Side-chain substitutions in a minibinder against a bacterial pyrophosphokinase

The target was bacterial 2-amino-4-hydroxy-6-hydroxymethyldihydropteridine pyrophosphokinase.

Target sequence: MCWALKNRLEQNTTTRNPPLALIAIGANIGNPVATVLRAVERLVDLSAGPILRSSLWRTTPVDCPPGTPPFVNAAAAILPLPDETPESLLQKLLAIENEFGRTRTGHNAPRTLDLDLIAFGTETRQSADLTLPHPRAHARRFVLQPLAEIVPAFLLPGHNATIAELLATLPEGERIERLQIAPAFAIAARIVQRK

Starting binder sequence: MKLTPENVAKMSDEELREASLKAIEGFEPENEEDEKALKTLFAELGKRDPKRAFLLAYYMGKPASEFAAEFMKIYAELKKKLEKQ

Backbone model:
């Protein structure tokens, strides 16, 4: 269902913007920087337009066994394709995780890639298969910090607070560090922008 | 391998994507040859898939917040086009 058709079927003729979908990204096995970059690159095909991507952040594992490698975390904002629903987008994210070797069995193996649907416009869900907004995002610095870089004013449904406001309420103590990007990215950015 | 414009132009789309991703994942160019290789790879990627080239190159070198306003401009233009249809 395209954006225009969805508006007609939902009766309100408001000029509301199309929904933004917010996705949290994490990896900690092998080369987690490469894994996150490859995952973000896969999100290009899920968006009707350009995407926003946060910096990469190195974070200390929370509630993980001792010796768990540090995570690299990021966030993205995309414009869902016409007729996309939170459920259909979630299935696409799960498919990408499977391509990266994610298992859903709860093994002790370190995670390869996590893609979490954090929000889909103002939509809410409380089903067995999807809770939206993500039930723990509001309490996670490794989710909120990257999101605050790209969508600080986004109002998280059900919390009556923006991403920036939620981040400001988090207790101190979690170590999170923005990764410095290699000089190669600056050179590549100059080339692409010139055209 | 030598990354000339001719050799890069012969790469499949998948080979080009992989080479471009590897070039930025941990690459630190320390000489003119390394910079030339990056320029060649991303010039070709930008021709074939400008949205992907933009993502990999543009946002990696700067804080993402600097580009949120540009994203919102593009979003607003898409909204206007949809409303005119």
């Amino acid at each position: 269902m395209c954006w225009a058709l969805k508006n007609r079927l939902e009766q309100n003729t408001t000029t509301r913007n199309p929904p933004l979908a917010l996705i949290a990204i994490g990896a900690n096995i092998g080369n987690p920087v490469a894994t996150v970059l490859r995952a973000v690159e896969r999100l290009v095909d899920l968006s009707a337009g350009p995407i926003l991507r946060s910096s990469l952040w190195r974070t200390t594992p929370v509630d993980c066994p001792p010796g768990t490698p540090p995570f690299v975390n990021a966030a993205a904002a995309i414009l869902p394709l016409p007729d996309e629903t939170p459920e259909s987008l979630l299935q696409k994210l799960l498919a990408i995780e499977n391509e990266f070797g994610r298992t859903r069995t709860g093994h002790n193996a370190p995670r390869t890639l996590d893609l979490d649907l954090i929000a889909f416009g103002t939509e809410t869900r409380q089903s067995a298969d999807l809770t939206l907004p993500h039930p723990r995002a509001h309490a996670r610095r490794f989710v909120l910090q990257p999101l605050a870089e790209i969508v600080p004013a986004f109002l998280l449904p059900g919390h009556n607070a923006t991403i920036a406001e939620l981040l400001a309420t988090l207790p101190e103590g979690e170590r999170i560090e923005r990764l410095q990007i290699a000089p190669a990215f600056a050179i590549a950015a100059r080339i692409v922008q010139r055209k | 391998m030598k990354l000339t414009p001719e050799n890069v132009a012969k790469m499949s789309d998948e080979e080009l994507r992989e080479a471009s991703l590897k070039a930025i994942e941990g690459f630190e160019p320390e000489n003119e040859e390394d910079e030339k290789a990056l320029k060649t790879l991303f010039a070709e990627l930008g021709k074939r898939d400008p949205k992907r080239a933009f993502l990999l190159a543009y946002y990696m070198g700067k804080p993402a917040s600097e580009f949120a306003a540009e994203f919102m401009k593009i979003y607003a233009e898409l909204k206007k086009k949809l409303e005119k249809q």

All structures and all effects of sequence changes were computed predictions, not measurements.

The first variant changed the binder's loop residue Pro63 to Asp. The starting design, as the first incumbent, could not be placed reliably on the target, so its contacts were unknown. The substitution seemed to leave predicted affinity where it was. The placement remained uncertain, and the proline stayed.

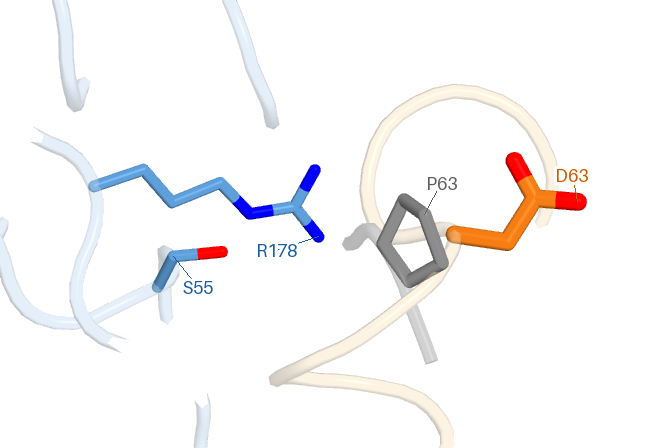
Pro63 to Asp, with the old side chain in gray, the new one in orange, and target Ser55 and Arg178 in blue. Throughout, dashed lines are the polar contacts of just the one model drawn; the text follows the consensus of the predictions, so the two can differ.

In the binder's helix 4, Arg52 to His replaced a long, positive side chain whose partners were undefined. This variant was predicted to bind the target worse. It had no dependable pose either, so contacts could not explain the loss.

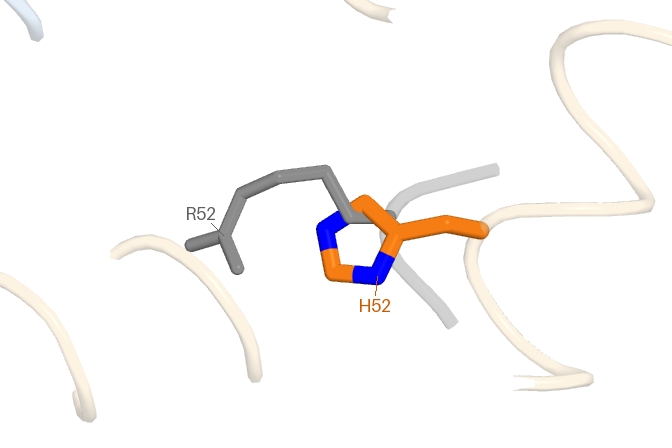
Arg52 to His, with the old binder laid onto the new pose and no target residue close enough to draw.

Ser65 to Lys put a positive charge in helix 5, at a binder position with no assigned contacts. Once it was made, the modelled interaction was about as strong as the incumbent's. The binder still lacked a clear position on the target.

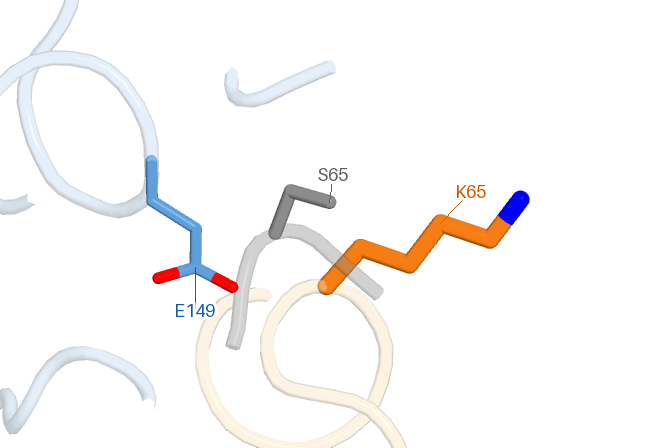
Ser65 to Lys, shown with target Glu149.

Further along that helix, Ile74 to Val trimmed one carbon from a binder residue whose partners were also unknown. Assessed against the target, it gave essentially no change in predicted affinity. The valine rested against target Pro50, but that contact brought no evident advantage, and isoleucine was retained.

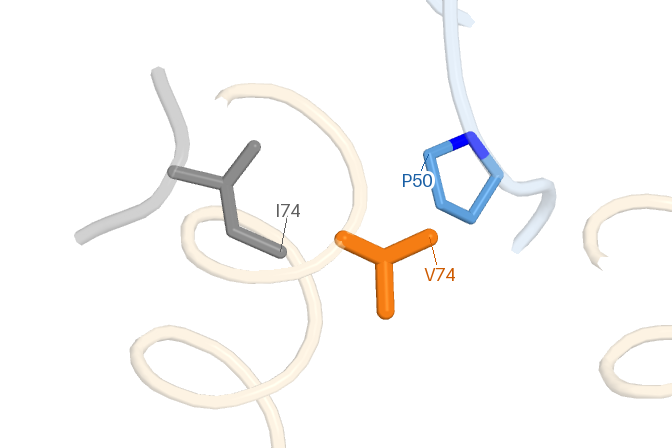
Ile74 to Val beside target Pro50, with the old binder laid onto the new pose.

Glu25 to Asn removed a negative charge from the binder's helix 2, where no contacts had been established. The computed result was a binder likely looser than the incumbent. With neither design reliably placed, the cause remained open.

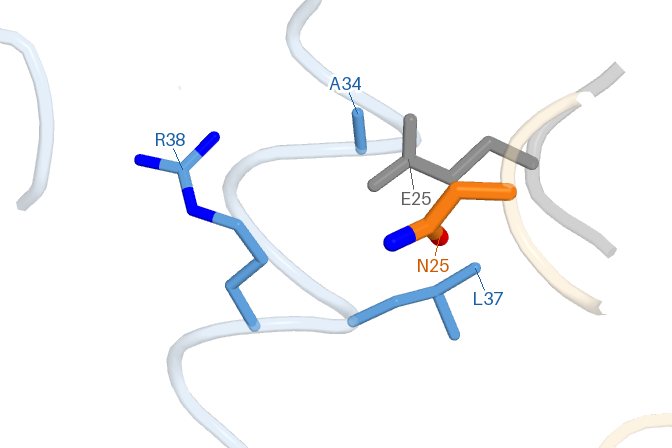
Glu25 to Asn, shown with target Ala34, Leu37 and Arg38.

Ser65 to Arg returned to the binder's helix 5 serine, still without known partners. Predicted binding was about unchanged relative to the incumbent. Like lysine, arginine left the pose unresolved, suggesting that a positive charge here was not enough to settle it.

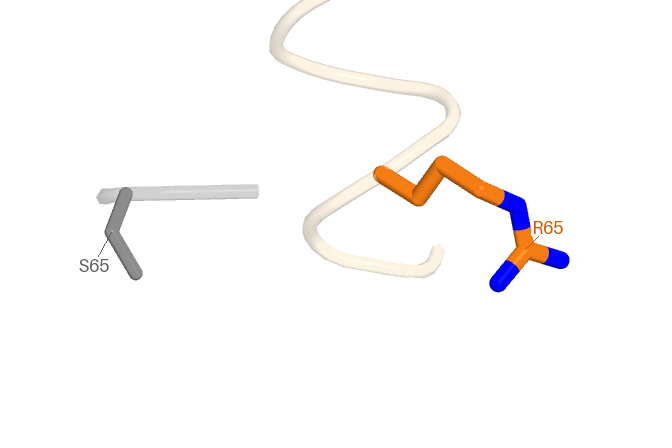
Ser65 to Arg, with the old binder overlaid on the new pose and no target residue within drawing range.

Tyr58 to Gln exchanged an aromatic ring in the binder's helix 4, also without defined contacts, for a flexible amide. It appeared to leave predicted affinity far higher, and the variant became the incumbent. In a now credible pose, Gln58 hydrogen-bonded to the backbone of target Ile51 and Arg53 and lay against target Leu52 and Arg53, while its own backbone also bonded to Arg53. An amide can both donate and accept hydrogen bonds, which probably suited this target loop better than the bulky ring did.

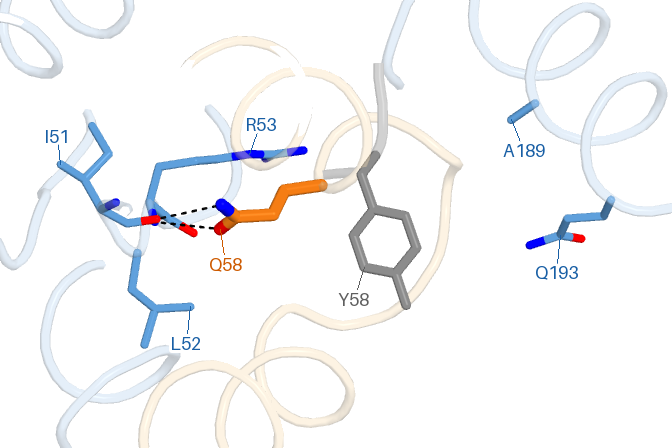
Tyr58 to Gln, shown with target Ile51, Leu52, Arg53, Ala189 and Gln193.

Phe54 to Ser, also in helix 4, replaced a binder ring that lay against target Pro50. The variant was expected to bind far worse. Serine made a hydrogen bond to the backbone of target Ile51, but the pose shifted and binder Arg17 lost its salt bridges to target Glu41 and Asp45. Neither the new bond nor added packing around target Val192 seemed to make up for those bridges and the nonpolar cover over Pro50.

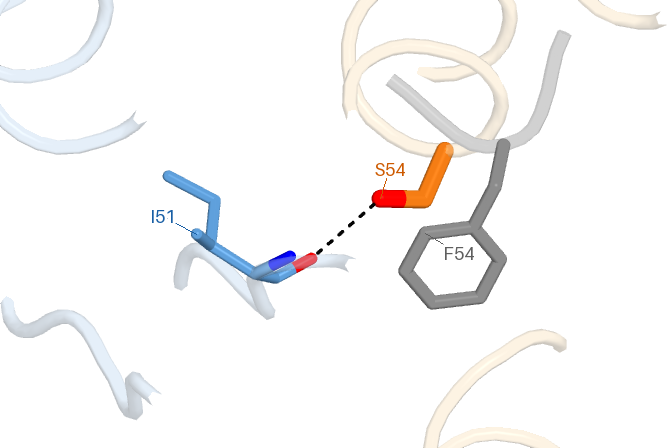
Phe54 to Ser beside target Ile51, with the old binder laid onto the new pose.

Ala64 to Pro altered a residue early in the binder's helix 5 that only grazed target Arg53 and Glu149. With this substitution, the modelled interaction was strengthened, and Pro64 joined Gln58 in the incumbent. The proline packed against target Ser54 and Glu149. As the pose moved, binder Arg52 gained a hydrogen bond to the backbone of target Glu41, while contacts with target Phe185, Ile187 and Ile191 were lost. Proline often fits the start of a helix, so both rigidity and packing may have helped.

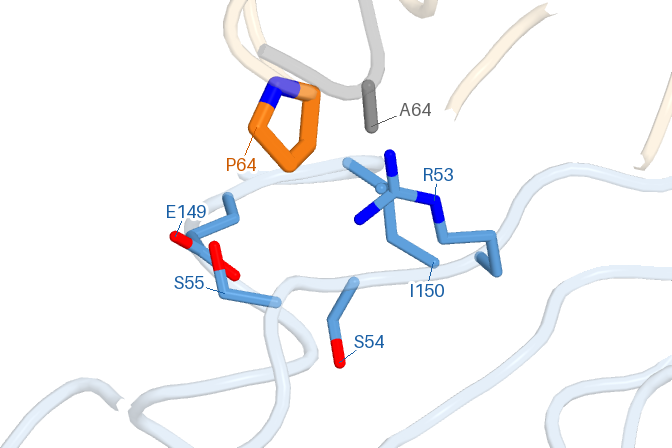
Ala64 to Pro, shown with target Arg53, Ser54, Ser55, Glu149 and Ile150.

Glu25 to Phe replaced the binder glutamate that now formed a salt bridge with target Arg38. The prediction for this variant was a loss in affinity. The ring settled against target Leu37 in a shifted pose, and binder Leu21 and Ile24 lost their respective contacts with target Arg38 and Leu37. New nonpolar contact apparently did not repay the lost charge pair. Asparagine, also uncharged, had fared worse here too.

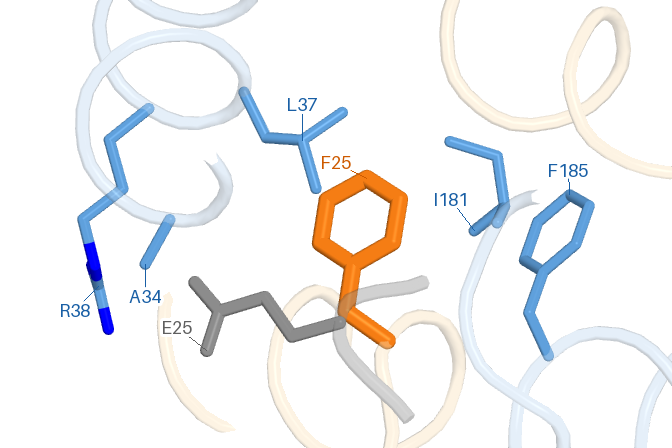
Glu25 to Phe, shown with target Ala34, Leu37, Arg38, Ile181 and Phe185.

Arg17 to Lys kept the charge of a binder residue in helix 2 that formed salt bridges with target Glu41 and Asp45, close to the like charge of target Arg42. The binder was modelled as likely looser than the incumbent. Lysine still touched Glu41 but made neither bridge, and the pose moved. Arginine's longer reach and broad guanidinium group probably served the two acids better.

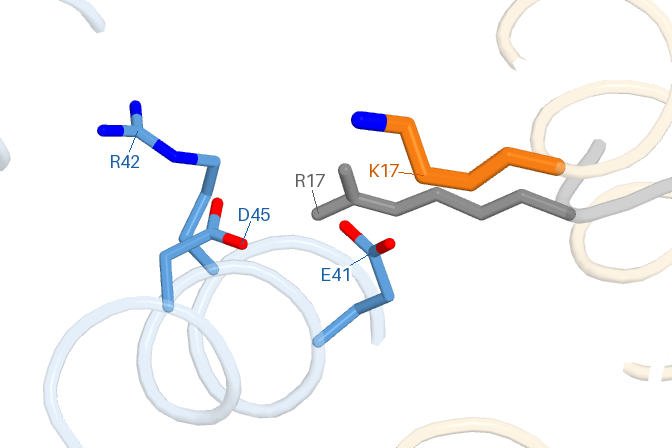
Arg17 to Lys, shown with target Glu41, Arg42 and Asp45.

Arg52 to Pro removed another binder partner of target Glu41 and Asp45, one that also bonded to the Glu41 backbone and leaned on target Val44. Predicted binding was greatly weakened relative to the incumbent, and no reliable pose remained. Proline cannot form those salt bridges and may also have distorted helix 4. The earlier loss with histidine was consistent with a need for arginine's reach and charge.

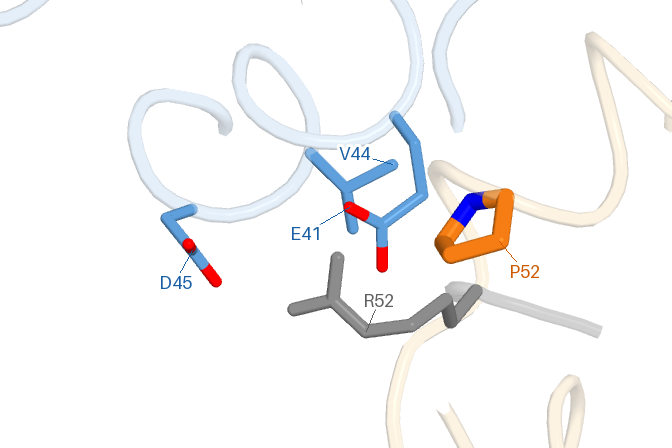
Arg52 to Pro near target Glu41, Val44 and Asp45, with the variant laid onto the earlier design's pose.

Ala23 to Val enlarged a residue in the binder's helix 2 that had no consistent contact with the target. It seemed to leave predicted affinity far higher, and Val23 was carried forward with Gln58 and Pro64. Valine made no lasting target contact either, but the pose shifted. Binder Lys51 gained a hydrogen bond to the backbone of target Val44, and binder Phe71 and Ile74 reached target Ala77 and Pro50, respectively, while packing at target Val40 and Glu149 was lost. The benefit was presumably indirect, perhaps through packing within the binder.

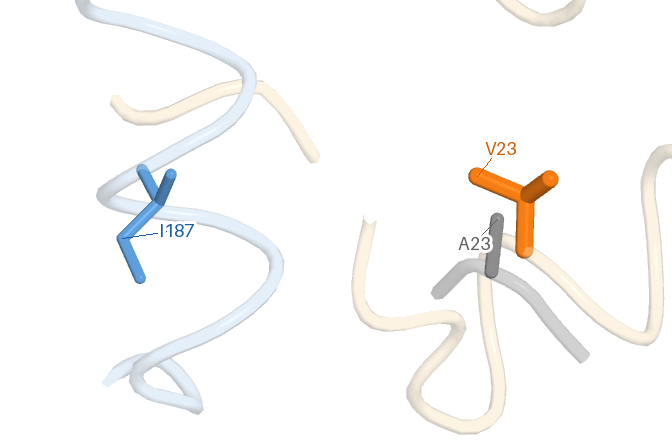
Ala23 to Val, shown with target Ile187.

Phe67 to Met changed a binder residue in helix 5 that just brushed target Leu52. This variant probably bound worse, according to the prediction. Methionine touched Leu52 just as lightly, but the binder shifted, and its Arg17 and Pro64 lost packing against target Glu41 and Ser54, respectively. The rigid ring may have helped to hold other interface residues in position.

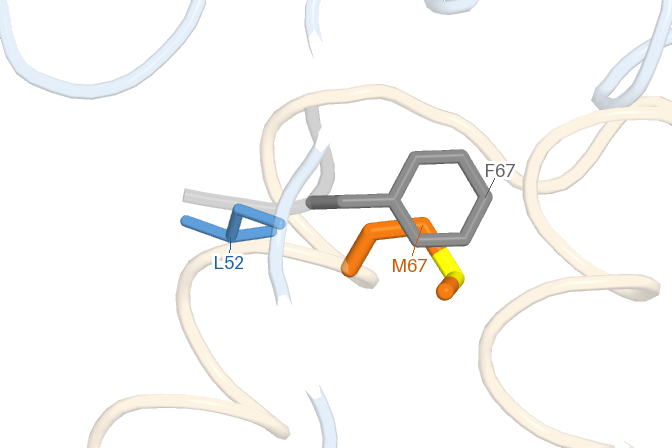
Phe67 to Met, shown with target Leu52.

Ile24 to Leu rearranged the branching of a binder side chain in helix 2 that rested on target Leu37. Once it was made, the computed interaction was undermined. Leucine met target Phe185 instead, and several contacts appeared elsewhere. The fit of isoleucine against Leu37 may have mattered, although the contacts did not clearly explain the result.

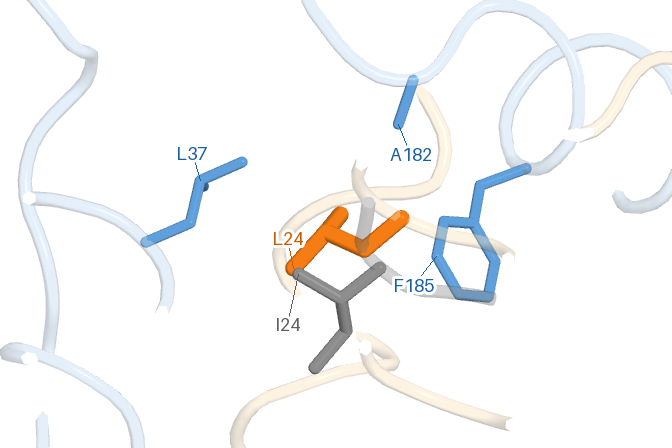
Ile24 to Leu, shown with target Leu37, Ala182 and Phe185.

Leu78 to Val shortened a side chain in the binder's helix 5 that touched target Leu79. Set against the target, the variant showed no clear change in expected affinity, and the incumbent stood. Valine made no consistent contact, and binder Lys79 lost its packing against target Pro18, suggesting that these contacts contributed little.

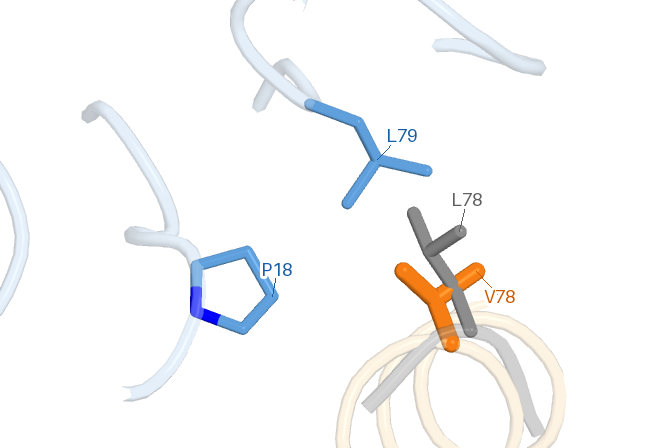
Leu78 to Val, shown with target Pro18 and Leu79.

Phe71 to Ala removed a ring in the binder's helix 5 that nestled among target Leu20, Pro50, Ile51, Leu52, Ala77 and Leu79. The resulting binder was predicted to be far looser than the incumbent. Alanine kept none of those contacts, the pose shifted, and the side chain of binder Gln58 lost its hydrogen bond and packing with target Arg53. The ring probably served as a hydrophobic anchor that also steadied the neighboring polar contacts.

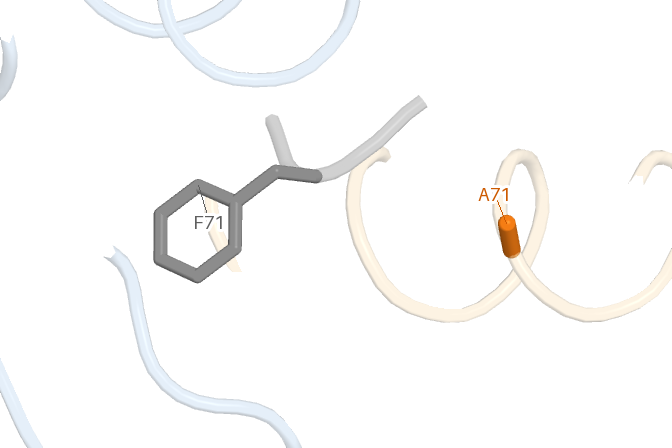
Phe71 to Ala, with the old binder laid onto the new pose and no target residue near enough to show.

Arg17 to Thr put a short, neutral side chain in place of the binder's helix 2 partner for target Glu41 and Asp45. Modelled binding was much weaker than the incumbent's. Threonine touched Glu41 but formed no salt bridges, and binder Arg52 lost its hydrogen bond to the Glu41 backbone. Together with the lysine result, this suggested that the site favored both arginine's charge and its shape.

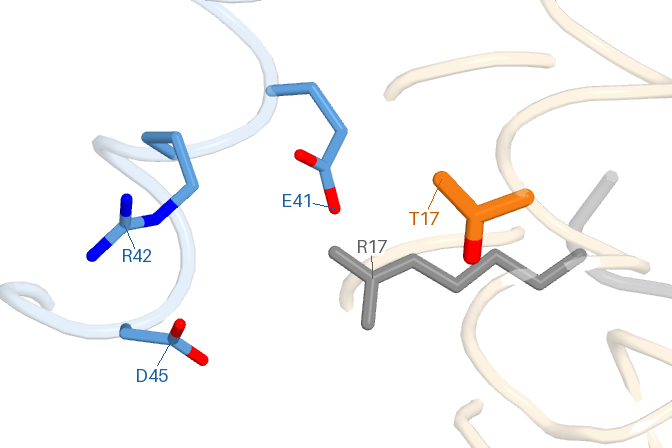
Arg17 to Thr, shown with target Glu41, Arg42 and Asp45.

The best design overall combined Ala23 to Val, Tyr58 to Gln and Ala64 to Pro. It had a confidently modelled interface and was predicted to bind far better than the start.

Final binder sequence: MKLTPENVAKMSDEELREASLKVIEGFEPENEEDEKALKTLFAELGKRDPKRAFLLAQYMGKPPSEFAAEFMKIYAELKKKLEKQ

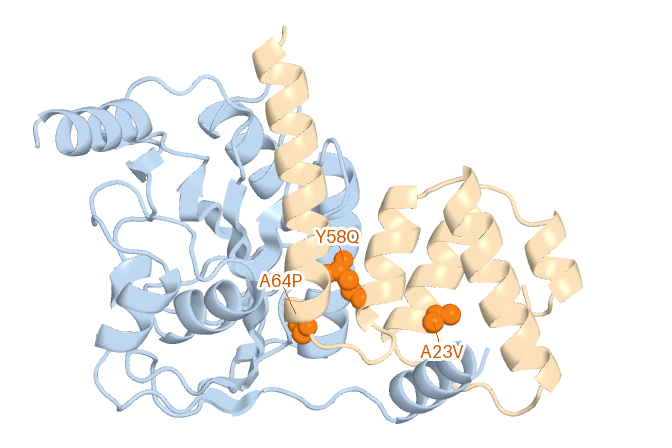
The final complex, with the target in pale blue, the binder in pale orange, and binder Val23, Gln58 and Pro64 as orange spheres.

The predictions favored a binder that met this target with three kinds of chemistry. Aromatic rings at binder positions 54 and 71 covered the nonpolar surface around target Pro50. Glutamine at binder position 58 hydrogen-bonded to the loop backbone at target Ile51 and Arg53. Along the target's charged helix, binder Arg17 and Arg52 paired with target Glu41 and Asp45, while binder Glu25 paired with target Arg38.

Around that core, the predictions preferred Ile24 and Pro64 in the binder, along with Val23 and Phe67, which seemed to act indirectly. Binder position 78 tolerated a shorter side chain, whereas the neutral results at 63, 65 and 74 said less, having come from an uncertainly placed starting design. The changes to avoid in the binder were shrinking the aromatic anchors, removing the charge at position 25, and replacing either interface arginine, even with lysine at position 17.